# Fitting a nanobody to a helix and strand edge of a YdhG-like protein

This site, on a YdhG-like domain-containing protein from Lactobacillaceae, posed a mixed chemical problem. Nonpolar helical surface lay alongside acidic side chains and exposed backbone, so a nanobody had to bury the greasy parts while accommodating the polar ones. All structures and binding outcomes here were computed, not measured.

Target sequence: MAKFETLAAFLDSIPGPTNRQKLTDLIAWIPTQFPQLELRIAWNQPMFTDHGTFIIGFSAAKNHIAVAVEDFTLEHFRETISAAGYASTKRLFQMRWDQEWSQSLLKQLIAFNITDKQGVDAFWRKA

Starting nanobody: QVQLVESGGGLVQAGASLRLSCAASGSIRYGIVAVFGWYRQAPGKQRELVAAIILSSGSINYADSVKGRFTISRDRAKNMVYLQMNSLKPEDTAVYYCNFIAYDDTRQRRSWGQGTQVTVSS

Numbering runs sequentially along each chain, without an antibody numbering scheme. Every substitution was made in the binder and compared with the running best.

## Variant 1: I101L

Ile101, in CDR3, only grazed the target's Pro31 and Pro35. Leucine was predicted to stabilize the complex, and I101L became the running best. Leu101 settled against Pro31, perhaps because branching farther from the backbone suited the proline ring. The binder's Tyr103 left Pro31, while its Arg110 traded a backbone hydrogen bond at target Leu37 for one at Pro31 and leaned against Pro35.

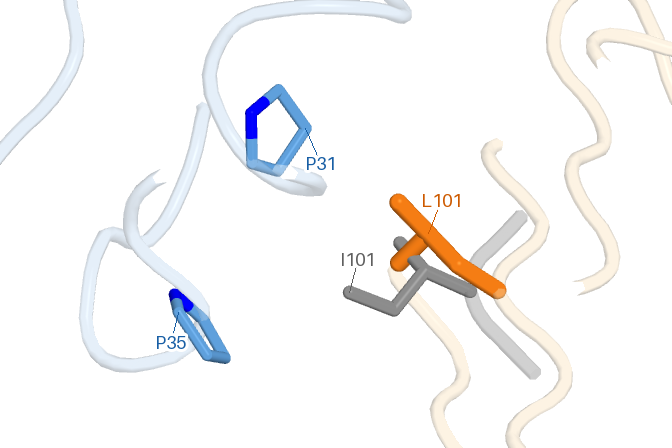
I101L beside target Pro31 and Pro35, with the old side chain gray, the new one orange and target residues blue. These views use one predicted model apiece and draw its polar contacts as dashes; a bond that most other predictions lack is treated as absent in the text.

## Variant 2: I54F

In CDR2, Ile54 rested on the target's Ala28. Phenylalanine was predicted to be tolerated, leaving the running best unchanged. The ring also reached target Trp29 and Thr32, so there seemed to be room here but little reward for filling it.

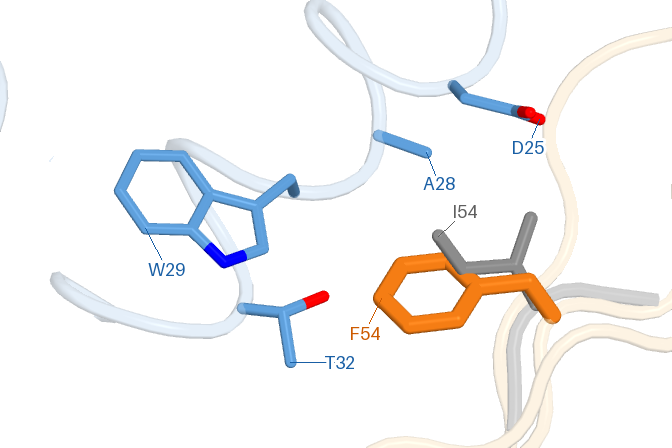
I54F with target Asp25, Ala28, Trp29 and Thr32.

## Variant 3: Y103T

Tyr103 of CDR3 lay against the target's Leu7 and Leu39. Threonine was expected to bind about equally well and was not kept. It scarcely reached either leucine, suggesting that the aromatic contact contributed little overall.

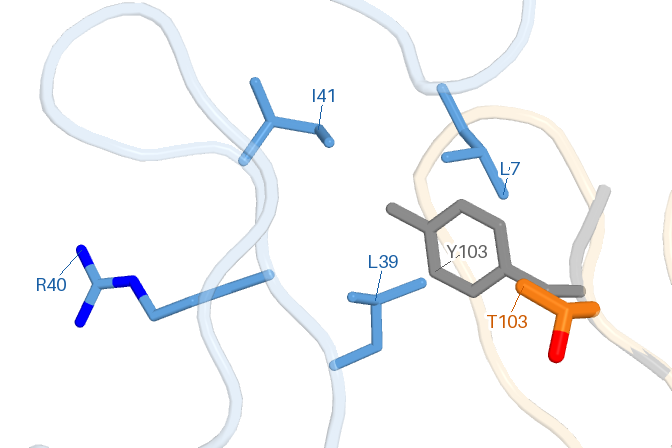
Y103T with target Leu7, Leu39, Arg40 and Ile41.

## Variant 4: N61F

Asn61, in CDR2, hydrogen-bonded to the target's Gln103. The substitution was predicted to be neutral and was set aside. Phe61 met target Trp29, Trp101 and Gln103, and binder Ser59 gained a hydrogen bond to target Asp25. Aromatic packing may simply have replaced a polar contact of similar value.

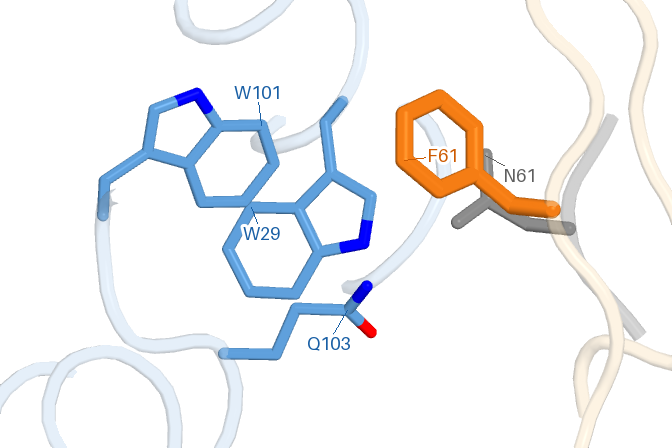
N61F with target Trp29, Trp101 and Gln103.

## Variant 5: R110F

CDR3's Arg110 hydrogen-bonded to the backbone of target Pro31 and lay against Pro35. Phenylalanine was predicted to be damaging and was dropped. It retained only the Pro35 contact. A bulky, wholly nonpolar ring was probably a poor neighbor for the exposed carbonyl oxygens here.

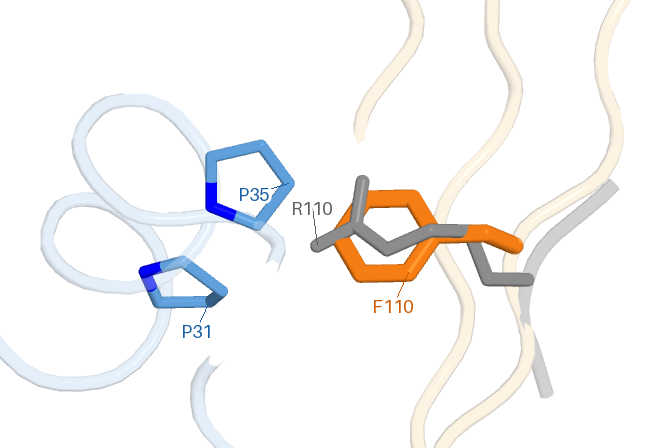
R110F with target Pro31 and Pro35.

## Variant 6: S57N

Ser57, in CDR2, touched the target's Gln21 and hydrogen-bonded to its Asp25. The asparagine variant was expected to be a weaker binder and was discarded. Asn57 still bonded to Asp25 but lost Gln21, hinting that the larger amide fitted awkwardly against this helix.

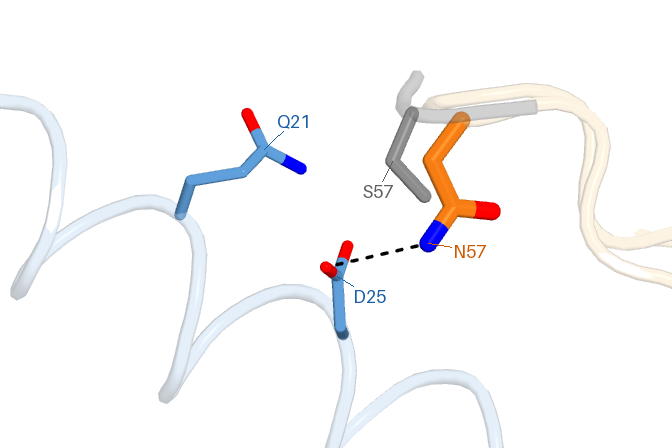
S57N with target Gln21 and Asp25.

## Variant 7: S57G

This substitution removed the same serine side chain that met target Gln21 and Asp25. Glycine was predicted to be tolerated, and the running best stood. Gly57 made only faint contact with either residue, so small size apparently mattered more than the hydrogen bond.

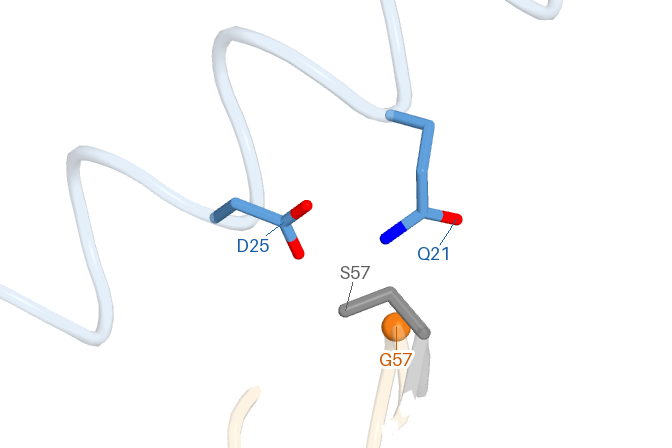
S57G with target Gln21 and Asp25.

## Variant 8: V33I

Val33, in CDR1, sat against the target's Ala28. Isoleucine was predicted to be advantageous, and V33I joined I101L in the running best. Ile33 kept Ala28 and also engaged target Leu7 and Ile27. Its extra carbon probably filled nonpolar space between the two helices while preserving valine's branched shape.

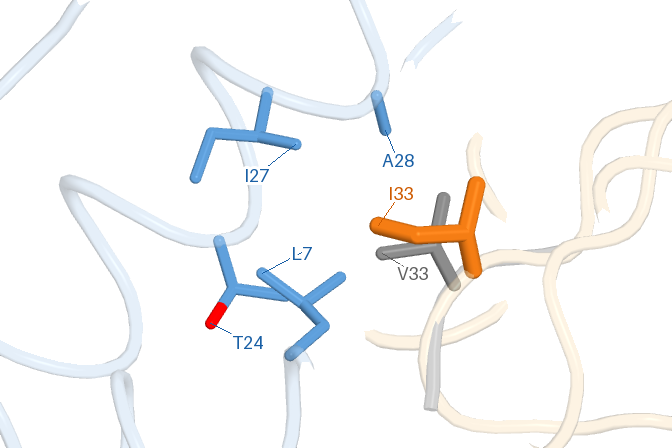
V33I with target Leu7, Thr24, Ile27 and Ala28.

## Variant 9: S56N

Ser56 of CDR2 skimmed the target's Gln21, Thr24 and Asp25. Asparagine left predicted binding about the same and was not adopted. It brushed only Gln21 and Thr24, and binder Arg110 lost its backbone bond to target Pro35. This loosely engaged position seemed to accept an amide more readily than its neighbor did.

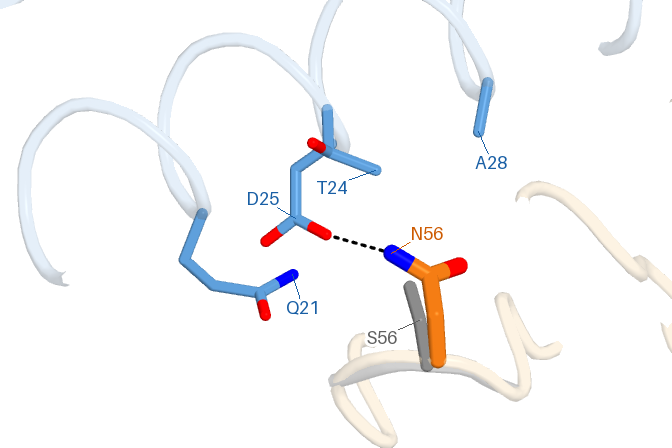
S56N with target Gln21, Thr24, Asp25 and Ala28.

## Variant 10: R110H

In the running best, binder Arg110 hydrogen-bonded to the backbones of target Pro31 and Pro35, also resting on the latter. Histidine was predicted to be tolerated but was not carried forward. It kept only the packing against Pro35. Elsewhere, binder Gln108 exchanged its bond to target Leu39 for contact with Pro31, binder Asn61 bonded to target Gln103, and contacts with target Trp29 and Thr32 lapsed. Arginine's hydrogen bonds thus looked dispensable, perhaps provided the replacement was polar.

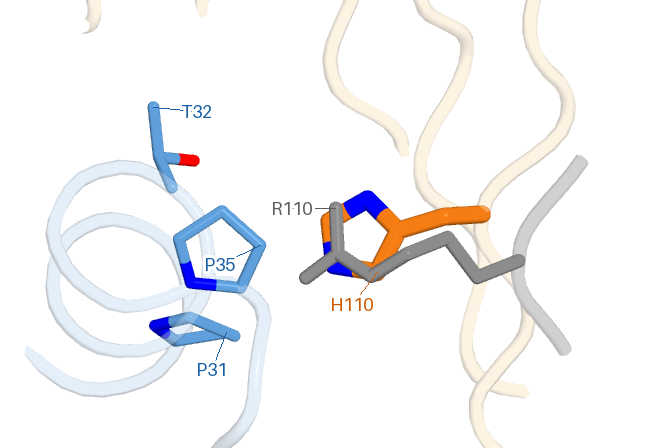
R110H with target Pro31, Thr32 and Pro35.

## Variant 11: D104T

Asp104, in CDR3, had no persistent contact with the target. Threonine was predicted to make little difference and was not retained. It too stayed clear of the target, which probably explained the result, although binder Val35 lost contact with target Thr32.

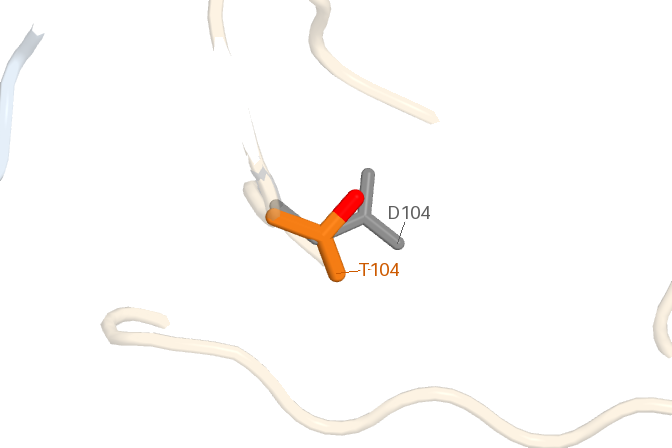
D104T, with no target residue near enough to be drawn.

## Variant 12: D105N

CDR3's Asp105 lightly brushed the target's Thr6. The asparagine variant was expected to bind comparably, so the running best remained. Asn105 lay against Thr6 and formed a backbone-to-backbone hydrogen bond with target Leu7, while binder Val35 left target Thr32. These changes may have offset each other.

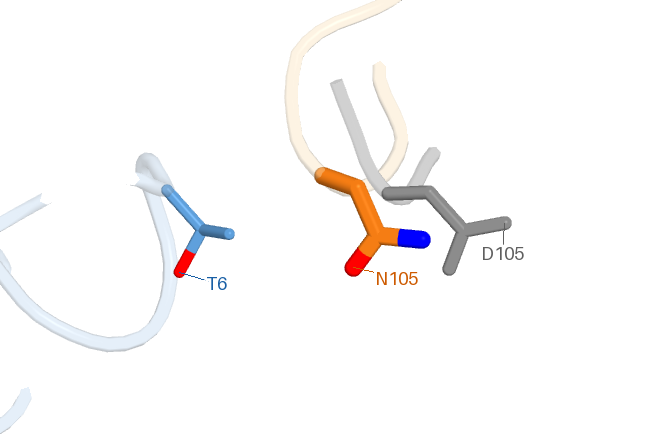
D105N with target Thr6.

## Variant 13: R110F

With V33I now present, phenylalanine again replaced the arginine that bonded to the backbones of target Pro31 and Pro35. It was predicted to destabilize the complex and was rejected. Phe110 contacted both prolines, and binder Asn61 bonded to target Gln103. Since histidine had shed the same backbone bonds without penalty, phenylalanine's greater bulk or lack of polarity was the likelier cause.

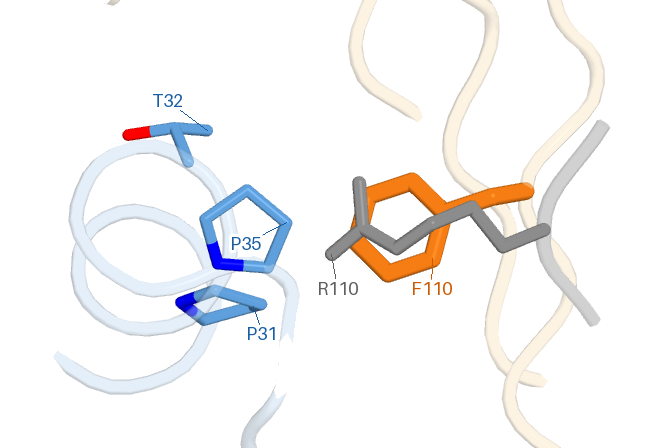
R110F with target Pro31, Thr32 and Pro35.

## Variant 14: I32V

Ile32, in CDR1, covered part of the target's Leu7 and Ala8. Valine was predicted to be tolerated, and the running best kept isoleucine. The shorter side chain reached both residues, so the extra carbon seemed unnecessary here.

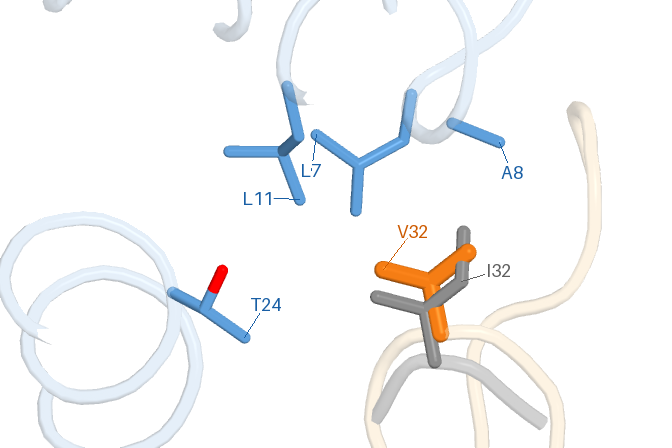
I32V with target Leu7, Ala8, Leu11 and Thr24.

## Variant 15: A34D

Ala34 of CDR1 made no lasting target contact. Aspartate was predicted to be neutral and was not taken up. Its charge also stayed away from the target, probably explaining the tolerance. Separately, binder Leu49 picked up contact with target Gln33.

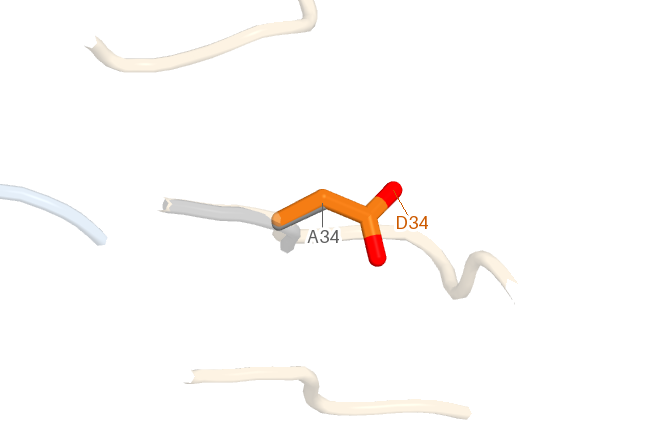
A34D, with no target residue close enough to be shown.

## Variant 16: Q108R

Gln108, in CDR3, hydrogen-bonded to the backbones of target Leu37 and Leu39, at the strand edge. Arginine was predicted to be damaging and was not kept. Arg108 formed a salt bridge with target Glu38 and bonded to the backbones of Pro35 and Leu37, abandoning Leu39. Among other shifts, binder Arg110 lost its bond to Pro35 and binder Tyr103 moved from target Leu7 to Pro31. The longer side chain may have disturbed CDR3 more than the salt bridge could repay.

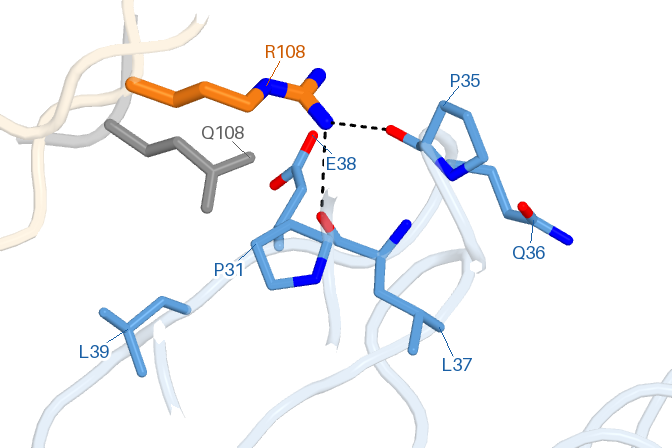
Q108R with target Pro31, Pro35, Gln36, Leu37, Glu38 and Leu39.

## Variant 17: N61F

In the running best with V33I, binder Asn61 only skirted the target's Trp29, Gln33 and Gln103. Phenylalanine was again predicted to be tolerated, without displacing the running best. It nestled against target Trp29, Trp101 and Gln103. Binder Ile54 shifted from Trp29 to target Asp25, binder Ser59 bonded to Asp25, and binder Arg110 lost its bond to target Pro35. The contacts did not clearly explain why added packing brought no gain.

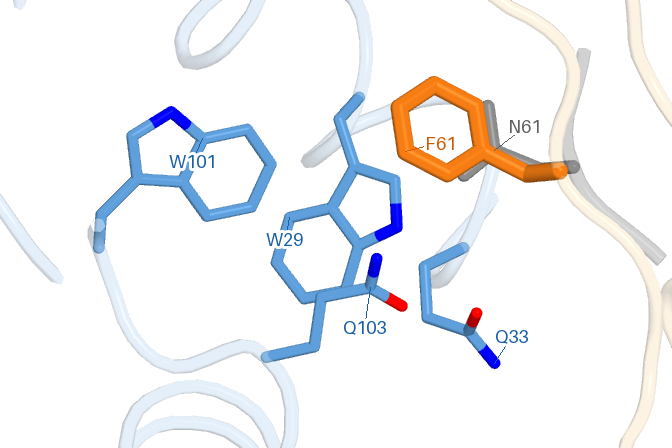
N61F with target Trp29, Gln33, Trp101 and Gln103.

## The resulting design

The overall best carried I101L and V33I. It was expected to be a far stronger binder than the starting nanobody, and its interface was predicted with confidence.

Final nanobody: QVQLVESGGGLVQAGASLRLSCAASGSIRYGIIAVFGWYRQAPGKQRELVAAIILSSGSINYADSVKGRFTISRDRAKNMVYLQMNSLKPEDTAVYYCNFLAYDDTRQRRSWGQGTQVTVSS

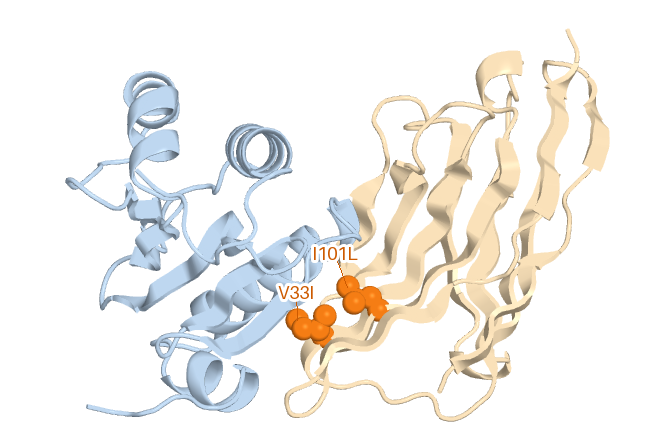
The whole final complex, with the target pale blue, the binder pale orange and the side chains changed by V33I and I101L as orange spheres.

## What this target wants from a binder

The predictions favored closely fitted aliphatic side chains on the target's helices: isoleucine at binder position 33 against Leu7, Ile27 and Ala28, and leucine at 101 against Pro31. Around them, binder Ile32, Ile54 and Tyr103 covered more nonpolar surface, with valine, phenylalanine and threonine, respectively, also tolerated. Binder Val35, Tyr39, Leu49 and Trp112 met the target at Thr32 or Pro35 but were never varied.

Along the target's exposed backbone from Pro31 to Leu39, the predictions favored polar partners: glutamine at binder position 108, and arginine or histidine at 110. Near target Gln21 and Asp25, they favored a small residue, serine or glycine, at binder position 57.

The substitutions to avoid, by these predictions, were phenylalanine at 110, asparagine at 57 and arginine at 108, despite its salt bridge. Extra aromatic contact at 54 or 61 brought no predicted gain.